# Side-chain swaps in an antibody against a ClpX-type ZB domain-containing protein

The target is a ClpX-type ZB domain-containing protein from Phycisphaerae: MNEENATPQDFLCDFCEACWGEDRPMVEGHRGSLICGRCLTLAFDALWNRGQGVPRPETEVCIMCLSPNDDPVWISPARDTARICKRCAKQSAVMLERDKDCGWKRPML

The starting antibody Fv, with heavy (HC) and light (LC) chains each numbered sequentially, is: VH: QVQLVQSGAEVKKPGASVKVSCKAFGYNFIIFKMHWVRQAPGQGLEWVGWISALFGQTNYAQKFQGRVTMTRDTSISTAYMELSRLRSDDTAVYYCARPITRRGPIGIWGQGTMVTVSS VL: DIQMTQSPSSVSASVGDRVTIACRASESIGDDLNWYQQRPGKAPQLLIYAASNLYSGVPSRFSGSGSGTDFTLTINSLQPEDFATYYCQQDYTLPYTFGGGTKLEIK

The predicted pose of the binder on its target:
């Protein structure tokens, strides 16, 4: 991204590389990493609804918080270096639901 | 060219609130987080939190959770930090600061705003 | 939280000297360690980021090294304008934390 001339549409999801849009809100992580609403739907569903998180590889961290915690992670099928931990998926869902402008809601079973 | 200009010094009584502003010049405001860092007189630096300029999302150090609120107005390229229920140990210079690149370290600082809390 | 410990807390040196300042993290932070200079009455200024990268406009007499838990800032050929307090800071995990500072006094 050319930071001097960037627009909101230059913001790409680190989990799927799709750009920001009104139907694709995003949450920004610790060092500017981004998860979009569609990836967050998949991650939240896997981690919180279906219990399908995997153990974090010892040398890898959640790209949203960069913390070496023991939470299970969801690994993006589109980018296997992009992973989000269970607590960050929950925190990101809370952030998007509080944003009155985006309309995103967490998936429910 | 890139510059952060903060509001002026404040004197407050315990129990009051203070709101410090930080106006950005010379760059696209939405690209970068805005960090807030404070420094009590004669003491070191303490990170307070950050706000995402584009999304308005915040992350606060635990000791300020519940007392600090960070906001921004993208139409005037200005970030704000409000600290409530002030006490004497909140006396400090409060800095806004921006990363040098979107994912890089903090490297561009405002001039600081002295907040004095005294009875 | 990650605790950052600087040593020494102060140092007095002459122009032309080589000065070394140490910073130790309470747990591994990789190379996510930054160094700042703060002159009296001024905001901090970035010197070094990611342990060893010199920020634009910073004189080459400054250098940083280390990884994991132990880091150093070195000033070769100390100049009068280097009178300041130096802080290390980790940006590995939130909350970001700073060392206690090292005050450098020029004889």
């Amino acid at each position: 991204m050319n930071e001097e001339n960037a627009t909101p549409q230059d913001f790409l999801c680190d989990f799927c590389e799709a750009c920001w849009g009104e139907d694709r809100p995003m949450v920004e992580g610790h060092r500017g990493s981004l998860i979009c609403g569609r990836c967050l739907t998949l991650a939240f569903d896997a981690l919180w609804n279906r219990g399908q998180g995997v153990p974090r590889p010892e040398t890898e961290v959640c790209i949203m918080c960069l913390s070496p915690n023991d939470d299970p992670v969801w690994i993006s099928p589109a980018r296997d270096t992009a992973r989000i931990c269970k607590r960050c998926a929950k925190q990101s869902a809370v952030m998007l639901e509080r944003d009155k402008d985006c309309g995103w809601k967490r998936p429910m079973l | 060219q890139v510059q952060l200009v903060q509001s002026g010094a404040e004197v407050k009584k315990p129990g009051a609130s203070v709101k410090v502003s930080c106006k950005a010049f010379g760059y696209n405001f939405i690209i970068f987080k805005m960090h807030w860092v404070r420094q009590a007189p004669g003491q070191g630096l303490e990170w307070v939190g950050w706000i995402s300029a584009l999304f308005g999302q915040t992350n606060y150090a635990q000791k300020f959770q519940g007392r600090v609120t960070m906001t921004r107005d993208t139409s005037i390229s200005t970030a704000y930090m409000e600290l409530s229920r002030l006490r004497s140990d909140d006396t400090a210079v409060y800095y806004c600061a921006r990363p040098i690149t979107r994912r890089g370290p903090i490297g561009i600082w405002g001039q600081g705003t002295m907040v004095t809390v005294s009875s | 939280d990650i605790q950052m410990t600087q040593s020494p807390s102060s140092v007095s040196a002459s122009v032309g000297d080589r000065v070394t300042i140490a910073c130790r993290a309470s747990e591994s932070i990789g190379d996510d360690l930054n160094w700042y200079q703060q002159r009296p009455g001024k905001a901090p200024q970035l010197l070094i980021y990611a342990a060893s990268n010199l920020y634009s406009g910073v004189p080459s007499r400054f250098s940083g090294s280390g990884s994991g838990t132990d880091f150093t800032l070195t000033i070769n050929s100390l100049q009068p304008e280097d009178f300041a307090t130096y802080y290390c800071q980790q940006d590995y995990t939130l909350p970001y934390t700073f060392g206690g500072g090292t005050k450098l006094e020029i004889k």

All structures here are modeled, so read every binding effect as a prediction, not a measurement.

## Step 1: LC Asp91 to Gln

LC Asp91, in CDR-L3, holds target Arg31 through a salt bridge and a backbone hydrogen bond. When you put Gln here, predicted affinity roughly holds.

Gln keeps the hydrogen bond and rests against the arginine, so the charge seems dispensable. Only improvements carry forward, and the start remains the running best.

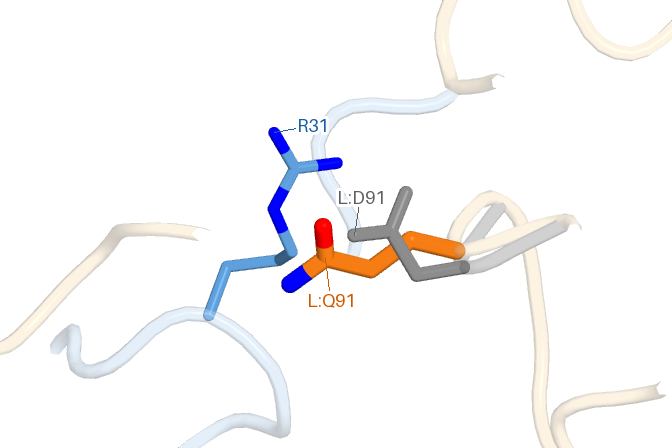
LC Asp91 to Gln beside target Arg31, with the old side chain overlaid in gray, the new in orange and the target in blue. Dashes in these pictures mark polar contacts in a single prediction; only those that persist from model to model count as bonds in the text.

## Step 2: HC Gln57 to Arg

HC Gln57, in CDR-H2, hydrogen-bonds to the backbone of target Met26 and Glu28. Versus the running best, the Arg variant is predicted to bind worse.

Arg instead reaches target Leu96 and forms a salt bridge with Asp99, which apparently cannot repay the lost backbone bonds.

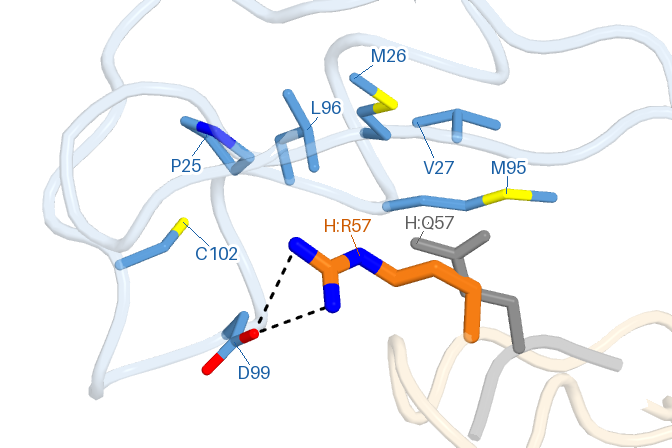
HC Gln57 to Arg near target Met26, Leu96 and Asp99.

## Step 3: LC Leu94 to Asn

LC Leu94, in CDR-L3, lies against target His30. Asn here, compared with the running best, produces looser modeled binding.

Asn only grazes the histidine, and LC Tyr96 loses its hydrogen bond to that residue. A shorter polar side chain probably leaves the ring poorly supported.

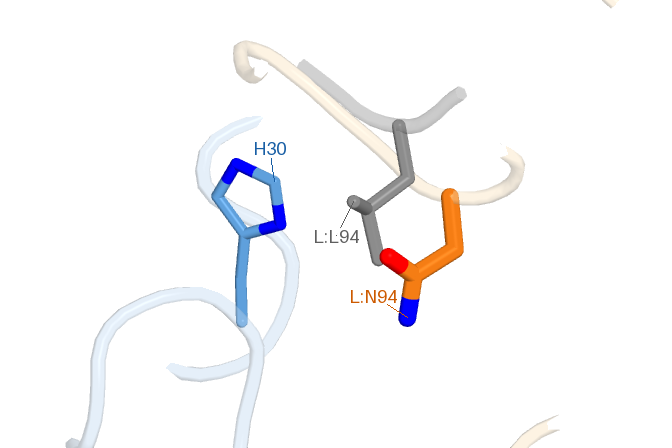
LC Leu94 to Asn beside target His30.

## Step 4: HC Arg103 to Asp

HC Arg103, in CDR-H3, forms a salt bridge with target Asp14 and touches Gly32, hydrogen-bonding to its backbone. Swapping in Asp should leave binding little changed.

Asp trades those contacts for one with target Arg31, whose opposite charge may offset the loss. The swap is not kept.

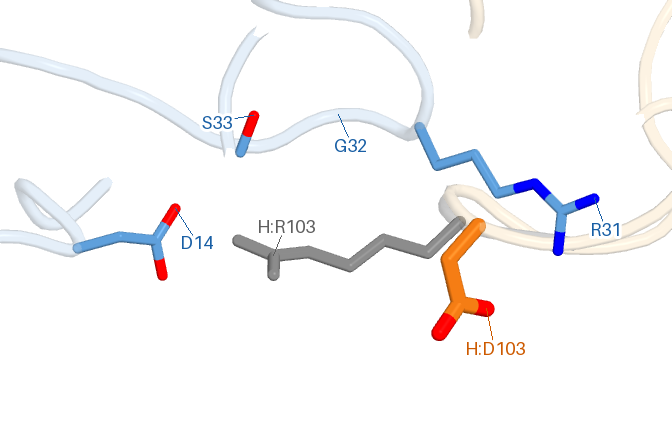
HC Arg103 to Asp near target Asp14, Arg31 and Gly32.

## Step 5: HC Arg103 to Tyr

The same arginine, still engaging target Asp14 and Gly32, now becomes aromatic. When you put Tyr into the binder, predicted affinity falls sharply.

Tyr leans on target Arg31 and Gly32. Elsewhere HC Asn28 gains hydrogen bonds, but HC Ile31 leaves target Ala6, and HC Phe32 and Arg102 lose contacts with target Glu3. Since Asp is tolerated, this rearrangement is a likelier cause than the missing salt bridge.

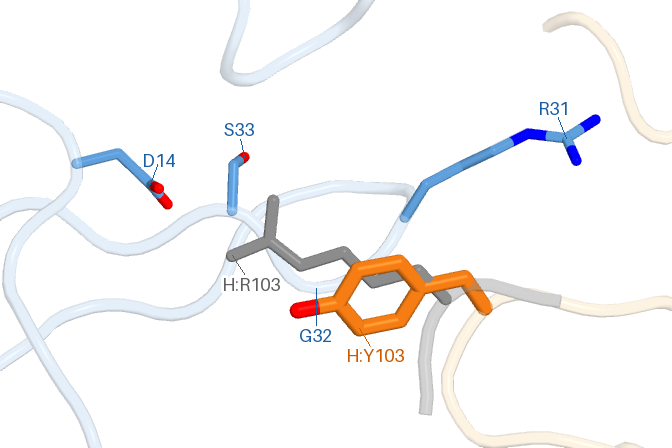
HC Arg103 to Tyr near target Asp14, Arg31 and Gly32.

## Step 6: HC Ile31 to Trp

HC Ile31, in CDR-H1, touches target Glu3, Ala6 and Phe11. Versus the running best, the Trp variant is predicted to bind better.

Trp retains these partners, adds target Met1 and Asp10, and hydrogen-bonds to Glu3. A broad ring with an NH donor seems to suit this partly greasy, partly acidic patch. The swap joins the running best.

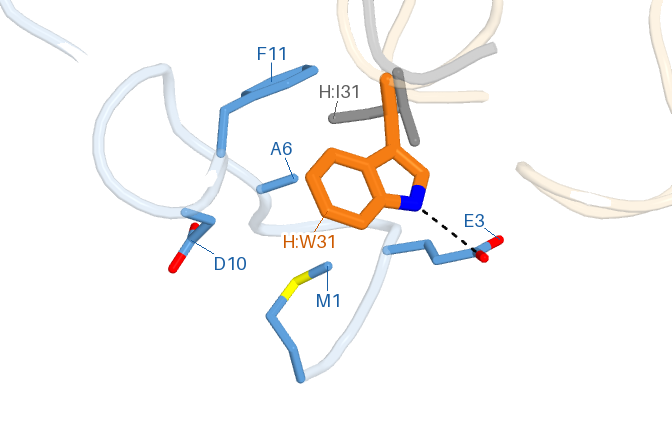
HC Ile31 to Trp among target Met1, Glu3, Ala6, Asp10 and Phe11.

## Step 7: HC Gln57 to Asn

HC Gln57 now touches target Met95 besides bonding to the Met26 and Glu28 backbone. Asn, compared with the running best, produces looser predicted binding.

Asn contacts target Val27, Glu28 and Met95 and keeps the Glu28 bond, but is probably too short to bond to Met26. LC Tyr96 also loses a hydrogen bond to target His30.

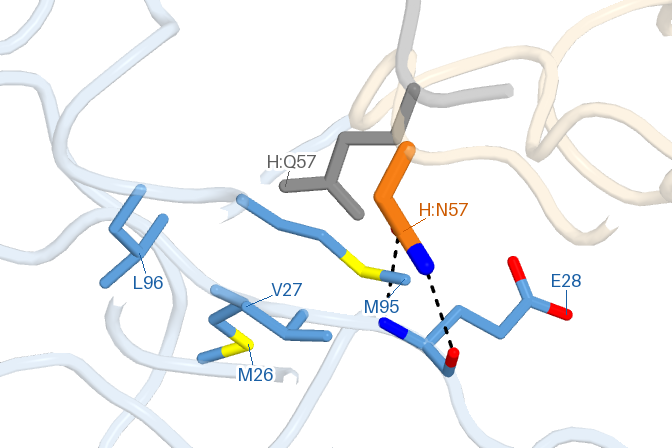
HC Gln57 to Asn near target Met26, Val27, Glu28 and Met95.

## Step 8: HC Gln57 to Tyr

HC Gln57 again starts in contact with target Met26, Glu28 and Met95. Swapping in Tyr should make binding much weaker.

Tyr rests only on target Val27. Its rigid ring likely cannot reproduce the amide's backbone hydrogen bonds.

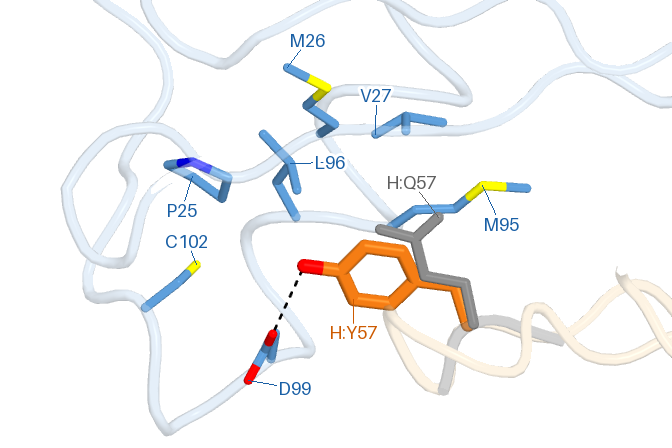
HC Gln57 to Tyr near target Met26, Val27 and Met95.

## Step 9: HC Lys33 to His and LC Asp91 to Glu

HC Lys33, in CDR-H1, makes a salt bridge with target Glu28, as LC Asp91 does with target Arg31. When you put in His and Glu, respectively, computed affinity falls steeply.

Glu preserves its bridge, while His touches target Arg31 and offers Glu28 only a hydrogen bond. Losing the lysine's charge may explain the drop, but neither swap is tested alone.

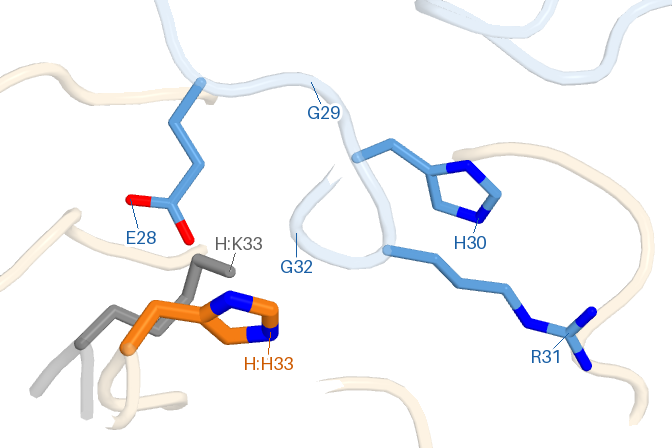
HC Lys33 to His near target Glu28 and Arg31.

## Step 10: HC Leu54 to Phe

HC Leu54, in CDR-H2, sits against target Pro8 and Phe11. Versus the running best, the Phe variant is expected to bind better.

Phe keeps both and reaches target Trp20, plausibly filling this hydrophobic, aromatic patch more completely. It is carried forward with HC Trp31.

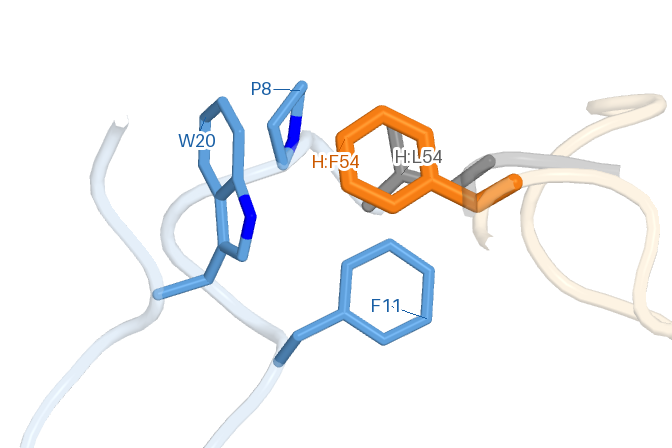
HC Leu54 to Phe among target Pro8, Phe11 and Trp20.

## Step 11: HC Trp31 to Tyr and HC Lys33 to Trp

HC Trp31 covers the target's N-terminal stretch, while HC Lys33 pairs with target Glu28 and bonds to the Gly29 and His30 backbone. These swaps, compared with the running best, produce looser modeled binding.

Tyr loses target Asp10 and the hydrogen bond to Glu3. The new Trp touches target His30 through Gly32 and hydrogen-bonds to Glu28, but cannot form a salt bridge. Either swap could be responsible.

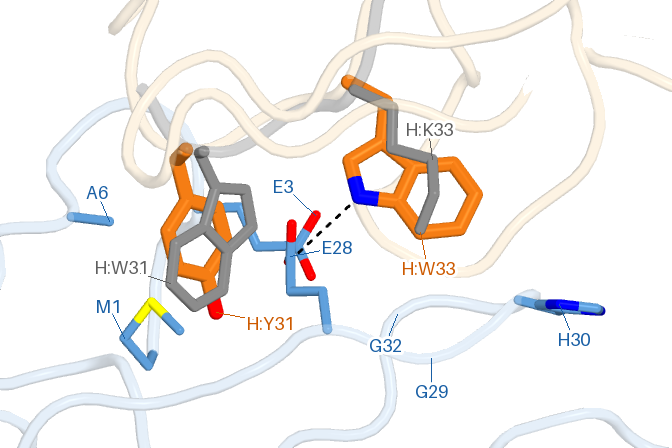
HC Trp31 to Tyr and HC Lys33 to Trp near target Glu3, Ala6, Glu28 and His30.

## Step 12: HC Arg102 to Glu and LC Asp91 to Glu

HC Arg102, in CDR-H3, forms a salt bridge with target Glu28 and contacts Glu3, Phe11 and Gly32. LC Asp91 pairs with target Arg31. Adding both glutamates should make binding weaker.

LC Glu91 keeps its pairing, but HC Glu102 merely brushes the target. Repulsion from target Glu3 and Glu28 is plausible, though the double swap leaves the cause open.

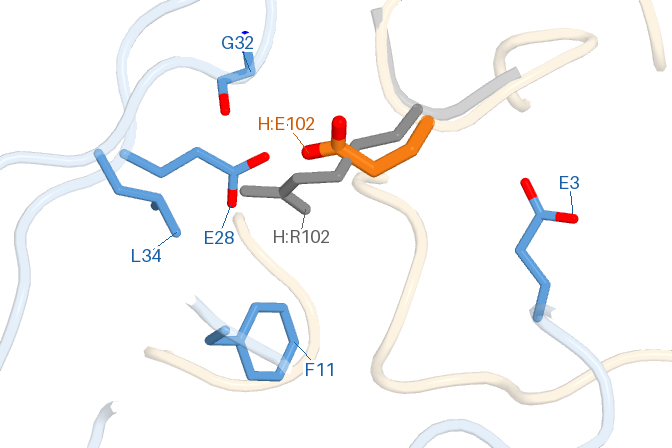
HC Arg102 to Glu near target Glu3, Phe11, Glu28 and Gly32.

## Step 13: HC Asn28 to Tyr and LC Asp91 to Asn

HC Asn28, in CDR-H1, hydrogen-bonds to the backbone of target Ala6, and LC Asp91 bridges to target Arg31. When you make both swaps, predicted affinity falls.

Tyr touches target Ala6 without bonding, LC Asn91 keeps only backbone bonds, and HC Trp31 loses its bond to target Glu3. These polar losses may add up.

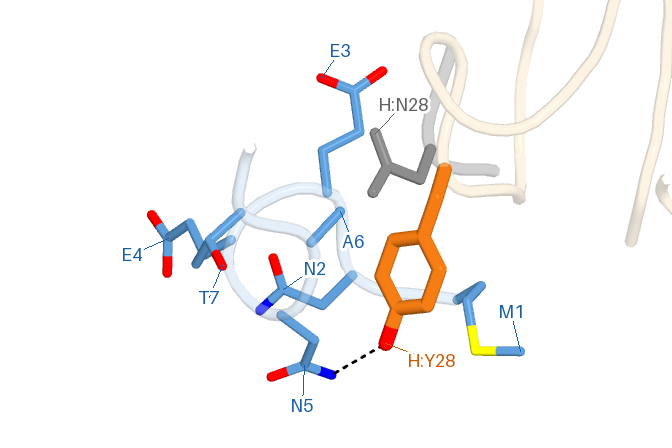
HC Asn28 to Tyr beside target Met1 through Thr7.

## Step 14: LC Tyr92 to Ser

LC Tyr92, in CDR-L3, rests on target Pro68. Versus the running best, the Ser variant is predicted to bind about equally well.

Ser hardly reaches the target, which suggests the ring contributes little. The running best keeps Tyr.

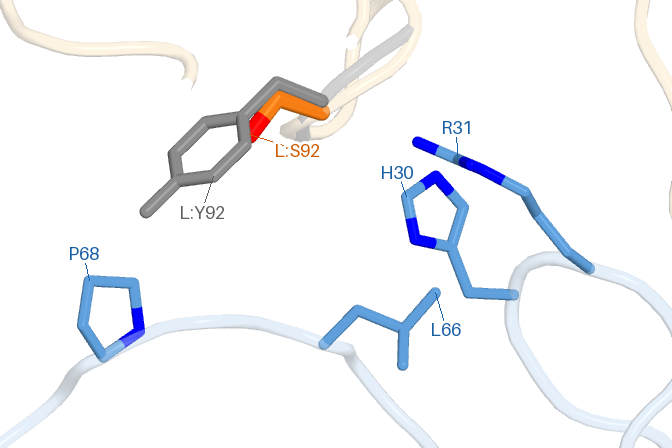
LC Tyr92 to Ser near target His30, Arg31, Leu66 and Pro68.

## Step 15: HC Gln57 to Asn and LC Leu94 to Glu

HC Gln57 contacts target Met26 through Glu28 and Met95, while LC Leu94 touches target His30. The pair of swaps, compared with the running best, produces tighter predicted binding.

Asn repeats its step 7 contacts. Glu hydrogen-bonds to target His30 and reaches Leu66, which HC Trp50 and Asn59 now engage too. Asn alone fares worse in an earlier background, so the gain probably comes from Glu or the combination. Both swaps are kept.

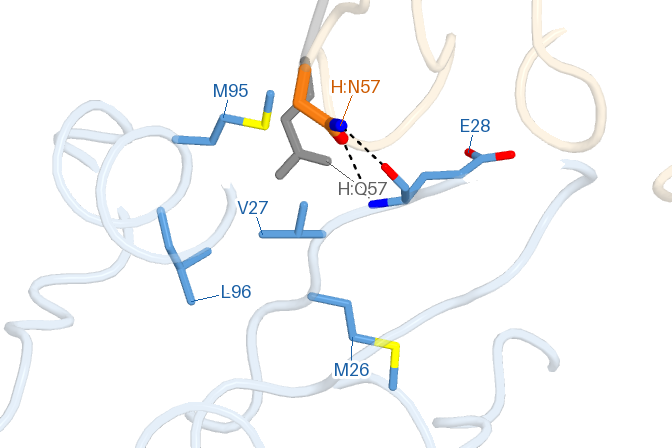
HC Gln57 to Asn near target Val27, Glu28 and Met95.

## Step 16: HC Trp50 to Leu and LC Glu94 to Val

HC Trp50, in CDR-H2, lies against target Gly29 and Leu66, and LC Glu94 engages target His30 and Leu66. Swapping in Leu and Val should make binding weaker.

Both smaller side chains touch only target His30. Losing their hold on Leu66 and the glutamate's hydrogen bond likely matters, though each swap's share is unknown.

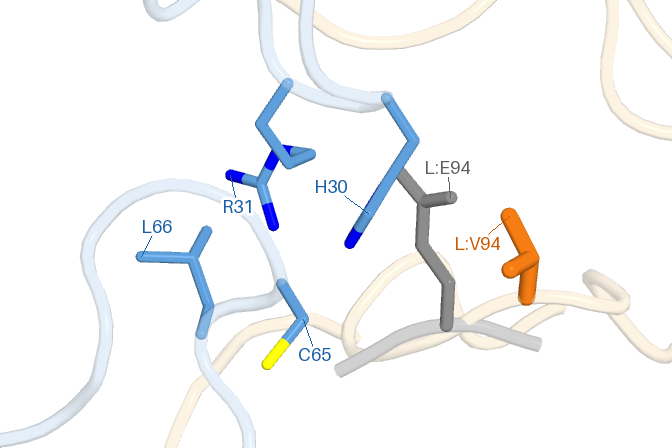
LC Glu94 to Val near target His30 and Leu66.

## Step 17: HC Phe54 to Leu

HC Phe54 nestles among target Pro8, Phe11 and Trp20. When you put Leu back, predicted affinity falls sharply.

Leu misses target Trp20, and HC Trp50 and Asn59 release target Leu66. The ring may therefore steady the wider pose as well as fill its own patch.

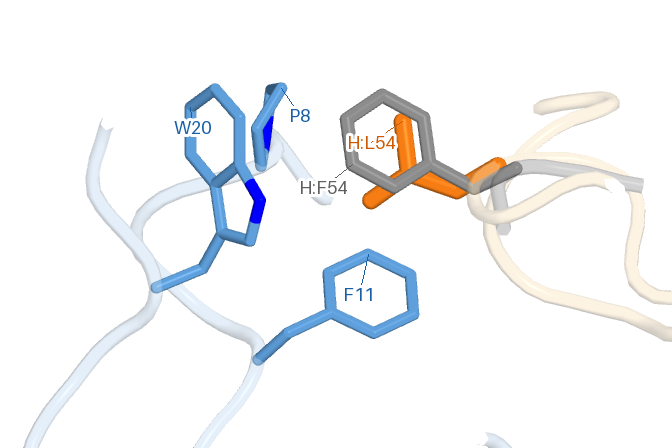
HC Phe54 to Leu among target Pro8, Phe11 and Trp20.

## What this target wants from a binder

The overall best design carries HC Ile31 to Trp, HC Leu54 to Phe, HC Gln57 to Asn and LC Leu94 to Glu. It has a confidently modeled interface and is predicted to bind far better than the start.

Its sequence is: VH: QVQLVQSGAEVKKPGASVKVSCKAFGYNFIWFKMHWVRQAPGQGLEWVGWISAFFGNTNYAQKFQGRVTMTRDTSISTAYMELSRLRSDDTAVYYCARPITRRGPIGIWGQGTMVTVSS VL: DIQMTQSPSSVSASVGDRVTIACRASESIGDDLNWYQQRPGKAPQLLIYAASNLYSGVPSRFSGSGSGTDFTLTINSLQPEDFATYYCQQDYTEPYTFGGGTKLEIK

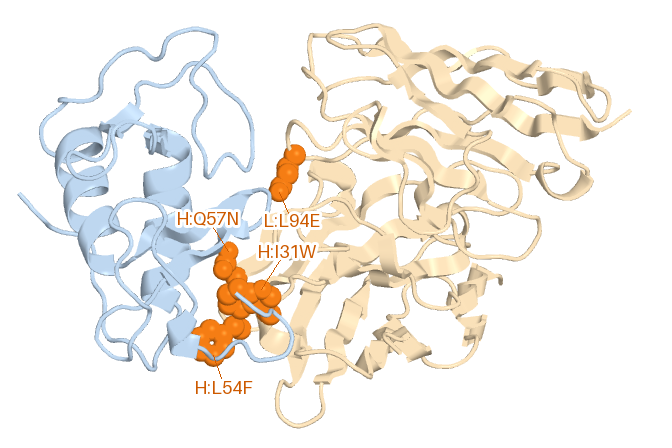
The final complex, with the target pale blue, the binder pale orange and the changed side chains as orange spheres.

The predictions favor large aromatics around target Phe11: Trp at HC 31, which also bonds to target Glu3, and Phe at HC 54, which joins HC Phe55 against target Trp20. Both choices are backed by single swaps.

On the less direct evidence of paired swaps, they favor positive side chains at HC 33 and 102 near target Glu28, and Glu at LC 94 with Trp at HC 50 around target His30 and Leu66. HC 57 does best with an amide that bonds to the target backbone, with Asn favored only alongside LC Glu94.

They tolerate Gln at LC 91, Ser at LC 92 and Asp at HC 103, each on its own. They argue against Arg or Tyr at HC 57, Tyr at HC 103, Asn at LC 94 and shrinking HC 54 to Leu.